# Shaping a minibinder against SecB

A binder for this site on the preprotein translocase subunit SecB, from Eubacteriales, has to satisfy different kinds of chemistry at once. The edge of a β-strand offers backbone hydrogen bonds, which demand precise geometry. Beside it lies a hydrophobic surface, bordered by acidic and other polar side chains.

Target sequence: MDNIESVLVLKKLVFDNISFNRIDFKSDKDITFNFEIQYGKNKSVENENSDAYRVTLKSTGCKEGEYTISISISGFFSFKIDEEIPEEVKEALISKNAVTILMPYLRSQISLLTAQPGVDSVVLPPLNINKLLEEQ

Starting 80-residue minibinder: GRRYRVRVLKSNLSEIALAIFINGDLWALVNGRVSLQLIISPPEEDEDGNLVYRIRIIIRNKDTGEEEEIEIEVIVEDDQ

Folding the sequences together gives this model.
Amino acid sequence: MDNIESVLVLKKLVFDNISFNRIDFKSDKDITFNFEIQYGKNKSVENENSDAYRVTLKSTGCKEGEYTISISISGFFSFKIDEEIPEEVKEALISKNAVTILMPYLRSQISLLTAQPGVDSVVLPPLNINKLLEEQ
Amino acid sequence: GRRYRVRVLKSNLSEIALAIFINGDLWALVNGRVSLQLIISPPEEDEDGNLVYRIRIIIRNKDTGEEEEIEIEVIVEDDQ
């Protein structure tokens, strides 16, 4: 019914951590990336009468014996009409919206870190798998 | 430029998760109780010279440790 973006306000978006650590210069191992999301609730910095939600999207990457990557990005959200929405529903709305907003930034940083000399480029799956399957 | 083709090789996703995957965005599966792991094999070259990546996608329930997996093949075509 209502558009998720019509009830949410993105207040702030920041990278918490961006790191790359090289262990050695060559490996023939798989590249593994893990992705997870965390939620937190705090009082609003601008309005202590309303709540602010911090959503953190984290990724760790590893090519065994060669390098590790760690990236964390946070978005700070609030609701326009806070008291009408059950807390469980708020978390669901925020998580769906936050992934859509945060993931492109995270993927861009992964691309930047793996574009440097001495690192083979990384292929991440497309966001819209259903479009590709329809090409059958 | 580059073009991508994706083919599903295996899936043990639940009916609901598979429907989301097919009709939605892969990343929509990430939430507070589920973590996502991508395991990307080194590329191989097919008969036409395209790079082929095999990617295992593992969806892990952080509370129970239960995992669901889909394996895809991503074919990268260079049109130059």

All structures and outcomes here come from computation, and none from experiment.

In the starting model, the binder's second strand pairs with the target's edge, with binder L36, L38 and I40 making backbone hydrogen bonds to target F35, F33 and I31. Binder W27 reaches from a loop to target F35, M103 and R107. Mutations always refer to the binder, and each step is compared with the parent sequence, the best design up to that point.

## 1. L38W/I72Q

The L38W/I72Q variant is likely to bind much less avidly than the parent sequence. Binder L38 pairs with target F33 and rests against F35, while binder I72, in the fifth strand, has no stable contact. The variant cannot be placed reliably on SecB. Tryptophan may crowd the paired strands, or glutamine may disturb the binder's fold.

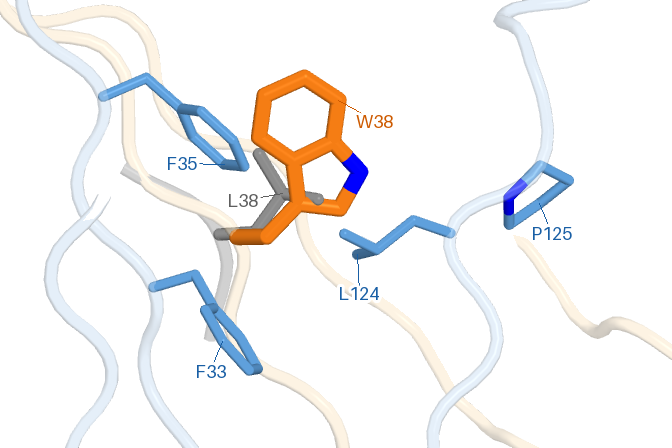
Binder L38W, with the old side chain gray, the new one orange, and target F33, F35, L124 and P125 blue. These views use one predicted model apiece and draw its polar contacts as dashes; the text counts only contacts that most of the models share.

## 2. L26E/Q37I

Bottom line on L26E/Q37I: poorer predicted binding. Binder loop residue 26 trades packing on target P125 and a backbone bond to L127 for a salt bridge with target K96. Isoleucine at binder position 37 loses glutamine's hydrogen bond to target N34. The binder shifts, and its W27 leaves target R107, so the new charge pair apparently fails to repay the losses.

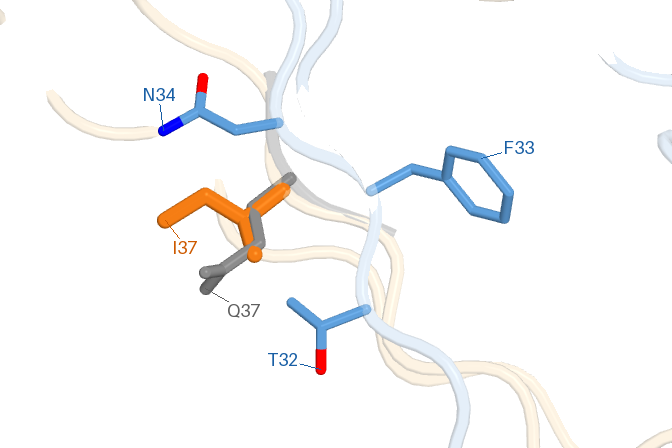
Binder Q37I beside target T32, F33 and N34.

## 3. I22M/L38R

The predicted outcome of I22M/L38R is a large loss of binding. Binder I22, in the helix, only grazes target N130, whereas binder L38 lies within the paired strand. No dependable complex emerges for the variant. A charge beside hydrophobic target F35 is the likelier cause, although neither mutation is tested alone.

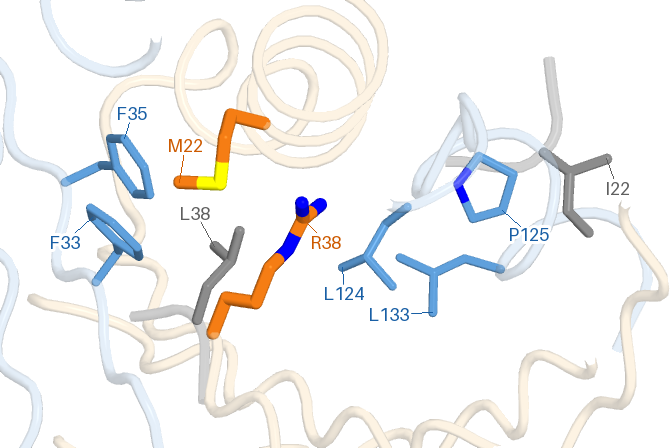
Binder L38R and I22M with target F33, F35, L124, P125 and L133.

## 4. G32P

The G32P variant is expected to bind more avidly, and it becomes the parent sequence. Glycine in this binder loop scarcely reaches target I37, but proline packs against both I37 and S95. Its ring supplies nonpolar surface and may also stiffen the loop leading into the paired strand.

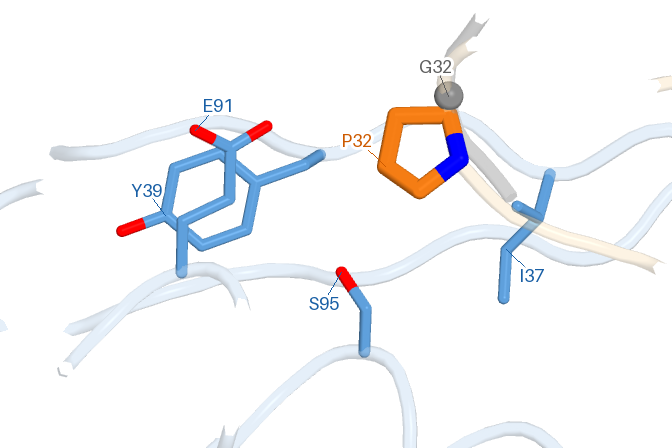
Binder G32P among target I37, Y39, E91 and S95.

## 5. I22W

Bottom line on I22W: predicted binding is unaffected, and the mutation is dropped. Binder I22 now makes a backbone hydrogen bond to target N130, while tryptophan merely brushes target K96. The large ring seems to find little to cover.

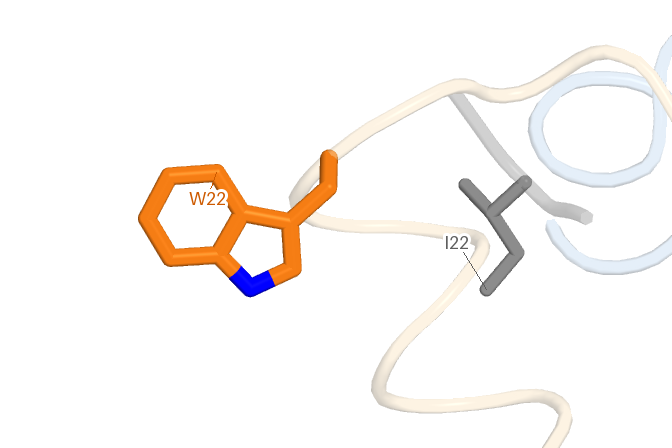
Binder I22W, with the old binder laid onto the new pose and no target residue near enough to draw.

## 6. I22R/N31T

The computed outcome of I22R/N31T is a gain in binding, and both mutations are kept. Binder residue 22 retains its backbone bond to target N130, and binder residue 31 still only skims target I37. Elsewhere, binder P32 gains target E91 and binder I40 gains target F33, while binder V6, L26 and I72 lose target L127. The mutated residues' own contacts do not explain the gain.

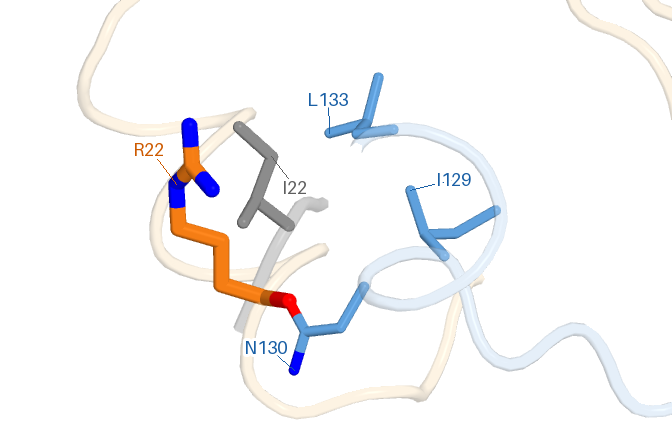
Binder I22R near target I129, N130 and L133.

## 7. L36K/S41L

The L36K/S41L variant is likely to bind far less avidly than the parent sequence. Binder L36 pairs with target F35, and binder S41, just past the strand, hardly meets target D30. The variant has no trustworthy placement. Lysine can make the same backbone bond, so any harm from it probably comes from its charged side chain.

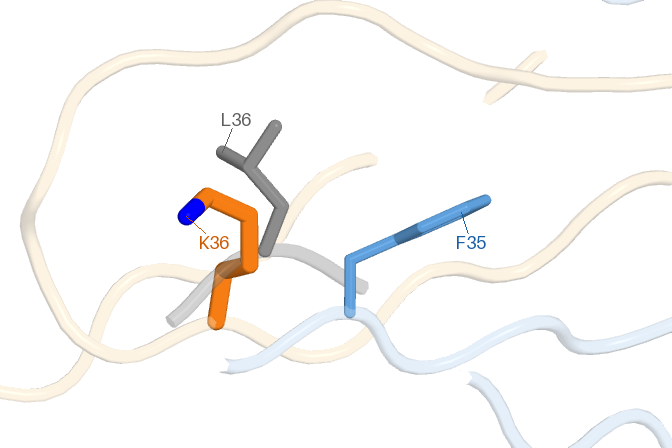
Binder L36K and target F35, with the variant laid onto the earlier design's pose.

## 8. T31M/Y53V

Bottom line on T31M/Y53V: no real change in modelled binding, so neither is kept. Binder residue 31 stays at the fringe of target I37. In the binder's fourth strand, valine contacts target V123 as Y53 does, suggesting that this contact needs no aromatic ring.

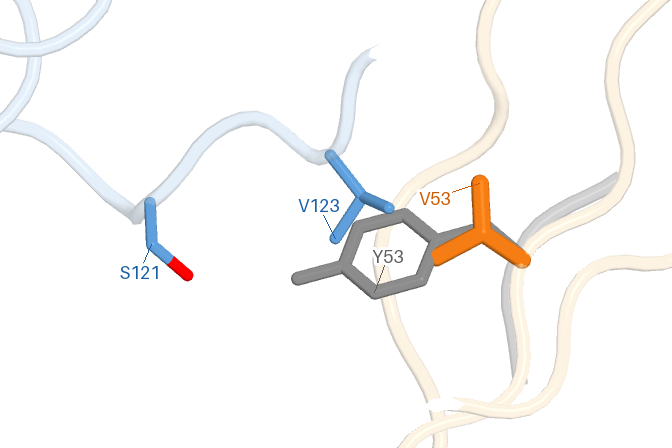
Binder Y53V beside target S121 and V123.

## 9. L36E/Q37F

The predicted outcome of L36E/Q37F is a severe loss of binding. In the parent sequence, L36 pairs with target F35, while Q37 lies against target T32 and hydrogen-bonds to N34. The variant finds no convincing position. Charge at binder position 36 and removal of the neighbouring amide could both undermine the strand pairing.

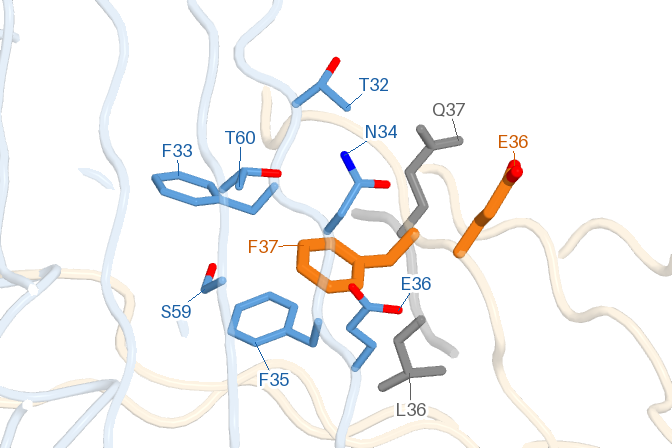
Binder L36E/Q37F, laid onto the earlier design's pose, with target T32, F33, N34, F35, E36, S59 and T60.

## 10. T31A/P32G

The T31A/P32G variant is expected to bind less avidly than the parent sequence. Alanine picks up target S95 and V99, but glycine gives up proline's packing against target I37, E91 and S95. Together with step 4, this points to the missing proline as the probable cause.

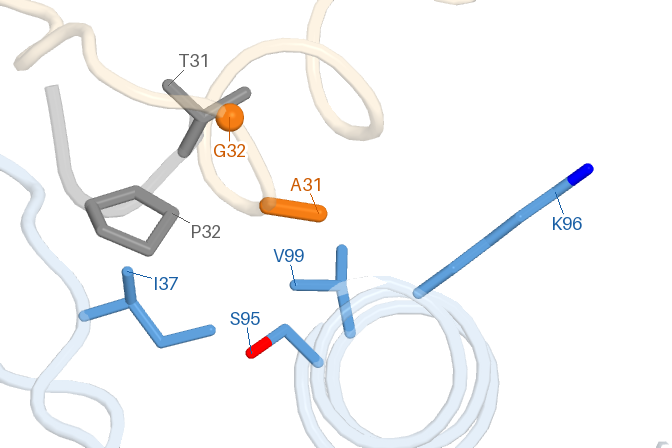
Binder P32G and T31A with target I37, S95, K96 and V99, the old binder laid onto the new pose.

## 11. F21L/V30L

Bottom line on F21L/V30L: improved predicted binding, and both enter the parent sequence. Binder helix residue 21 exchanges packing on target I129 for packing on L133 and a backbone bond to N130. Binder loop residue 30 keeps target F35 but releases E36 and I37. Nearby, binder P32 gains target Y39 and binder S35 gains target E36. Leucine may fit these hydrophobic surfaces better, though the credit cannot be divided.

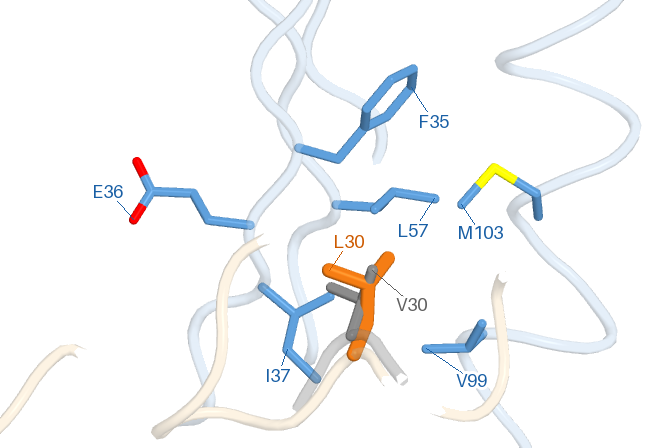
Binder V30L among target F35, E36, I37, L57, V99 and M103.

## 12. L38M/I72L

The computed outcome of L38M/I72L is no real change in binding, and the parent sequence stands. Binder M38 preserves the backbone bond to target F33 and contact with P125, but loses F35. Binder residue 72 moves from grazing target P125 to resting on I129. These conservative hydrophobic exchanges appear to be tolerated.

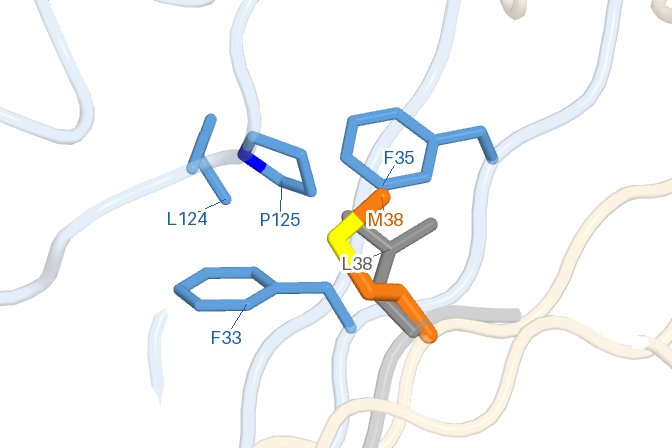
Binder L38M with target F33, F35, L124 and P125.

## 13. N23D/I39T

The N23D/I39T variant is likely to bind about as well as the parent sequence and is set aside. Binder helix residue 23 loses a faint contact with target N130. Binder T39 stays against target D30 and adds a hydrogen bond to T32, while binder L21 slips off target L133. These changes may be minor or may cancel.

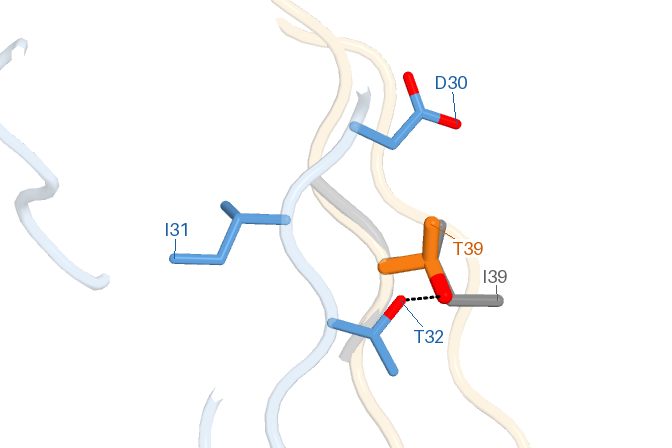
Binder I39T beside target D30, I31 and T32.

## 14. L21Y/L36Y

Bottom line on L21Y/L36Y: much poorer predicted binding. Binder Y21 loses leucine's backbone bond to target N130 and its packing on L133, and binder Y53 leaves target V123. Binder Y36 keeps its backbone bond to target F35 and even packs against it. The contacts cast suspicion on position 21, but extra bulk at 36 may also contribute.

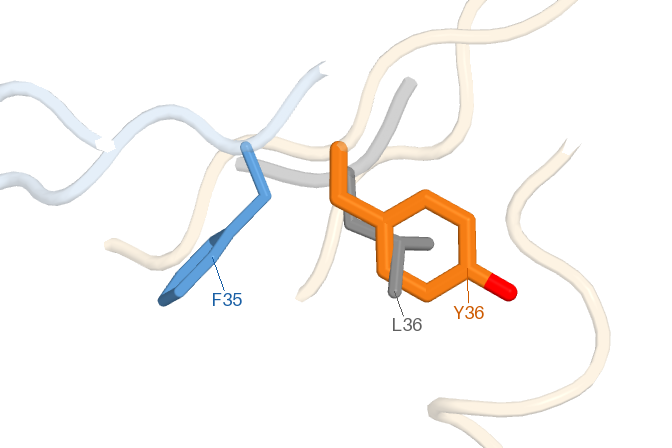
Binder L36Y next to target F35.

## 15. L38F/K62L

The modelled outcome of L38F/K62L is essentially unchanged binding, and neither is retained. Binder F38 reproduces leucine's contacts with target F33, F35 and P125, so an aromatic ring can fit here. Binder loop residue 62 loses its salt bridge to target E36, which suggests that this charge pair is dispensable, unless phenylalanine compensates.

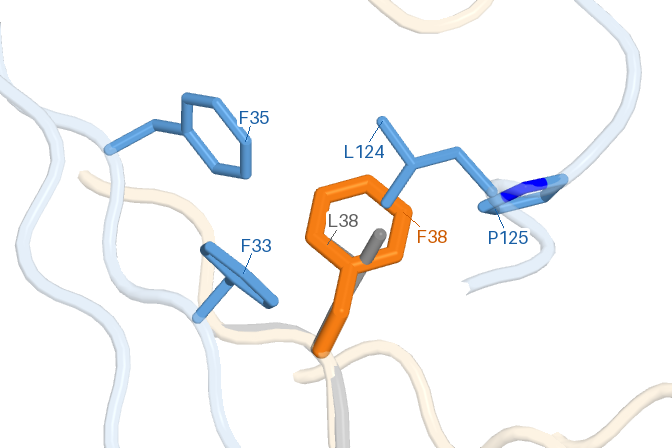
Binder L38F with target F33, F35, L124 and P125.

## 16. Y4M/I72D

The Y4M/I72D variant is predicted to bind less avidly than the parent sequence. Y4, in the binder's first strand, covers target V123, which methionine hardly reaches. Binder residue 72 remains marginal, near target P125 before and L127 after. Lost packing could be responsible, as could aspartate, a poor strand former, replacing a hydrophobic residue.

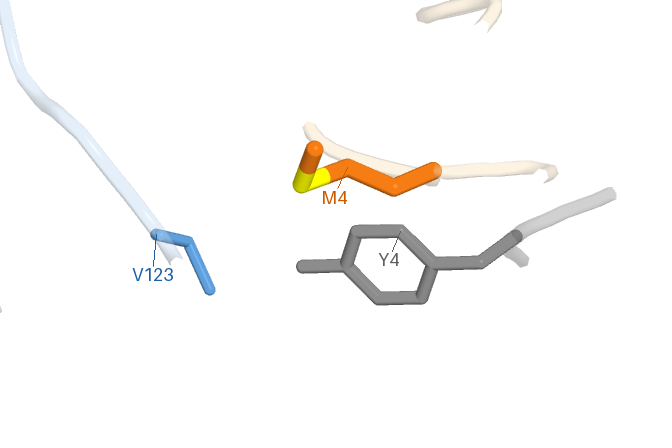
Binder Y4M beside target V123.

## 17. I39T

Bottom line on I39T alone: computed binding is unaffected, and isoleucine stays. Threonine again keeps target D30 and hydrogen-bonds to T32. Binder S41 also bonds to target D30, while binder S35 loses target E36. The new bonds may do little more than replace bonds to water.

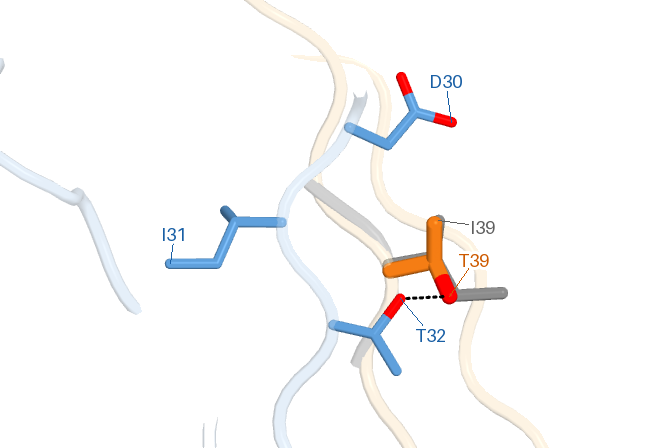
Binder I39T with target D30, I31 and T32.

## 18. L38M

The predicted outcome of L38M alone is no real change in binding, so leucine remains. Methionine holds the backbone bond to target F33 but no longer packs on F35 or P125. The exact packing seems to matter little while the strand stays paired.

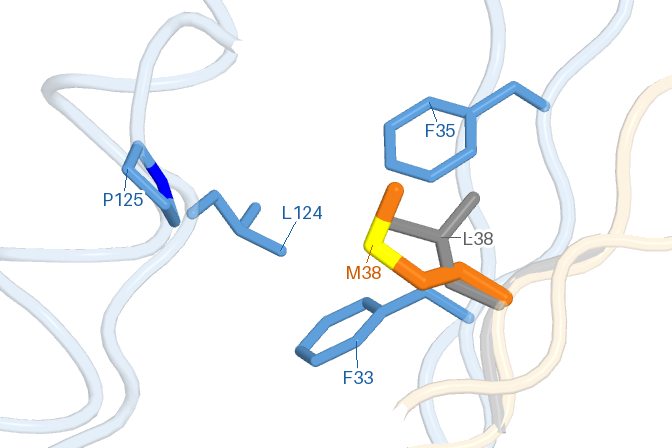
Binder L38M near target F33, F35, L124 and P125.

## 19. I70L

The I70L variant is expected to bind about as well as the parent sequence and is not adopted. I70, in the binder's fifth strand, lies against target L133, whereas leucine only brushes I129 and L133. Binder V8 also loses target L132, so this part of the interface appears to tolerate looser packing.

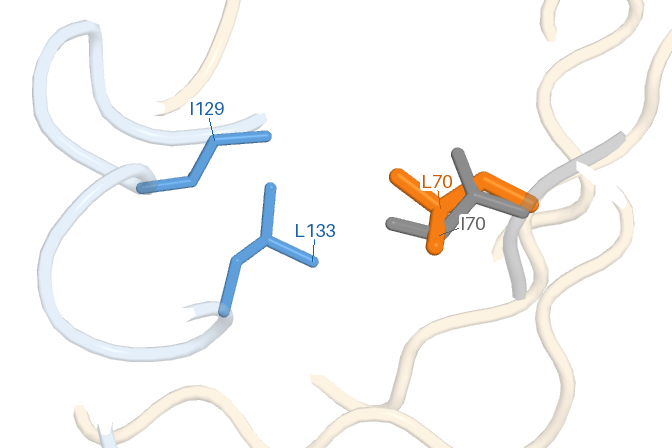
Binder I70L beside target I129 and L133.

## What SecB wants from a binder

The best design comes from step 11 and carries F21L/I22R/V30L/N31T/G32P. Its interface is modelled with confidence, and its predicted binding is far better than that of the starting design.

Final sequence: GRRYRVRVLKSNLSEIALAILRNGDLWALLTPRVSLQLIISPPEEDEDGNLVYRIRIIIRNKDTGEEEEIEIEVIVEDDQ

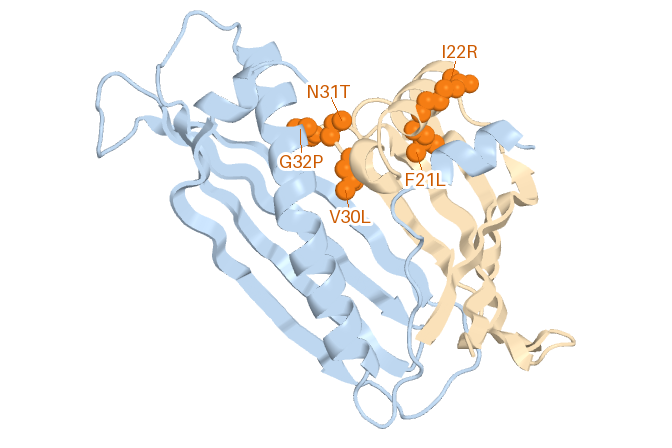
The final complex, with the target pale blue, the binder pale orange, and side chains that differ from the start as orange spheres.

The predictions favor a binder strand whose positions 36, 38 and 40 pair with target F35, F33 and I31. Leucine at 36 and glutamine at 37 are the safest choices, since every variant replacing them fares worse, though always alongside another mutation. Position 38 accepts leucine, methionine or phenylalanine.

In the preceding binder loop, P32 is the only gain isolated by a single mutation, and it ends up against target I37, Y39, E91 and S95. Binder W27, never varied, covers target F35, M103 and R107. Binder L21 with L30, and R22 with T31, are favored as pairs, with the helix backbone bonding to target N130 and the leucines meeting target L133 and F35.

With the caution that these mutations all come in pairs, the predictions argue against charge at binder positions 26, 36 and 38, tryptophan at 38, tyrosines at 21 and 36, and polar residues at 72. An added hydrogen bond from position 39 brings no predicted benefit. Overall, the models favor intact strand pairing, flanked by well-fitted nonpolar side chains and a proline in the adjoining loop.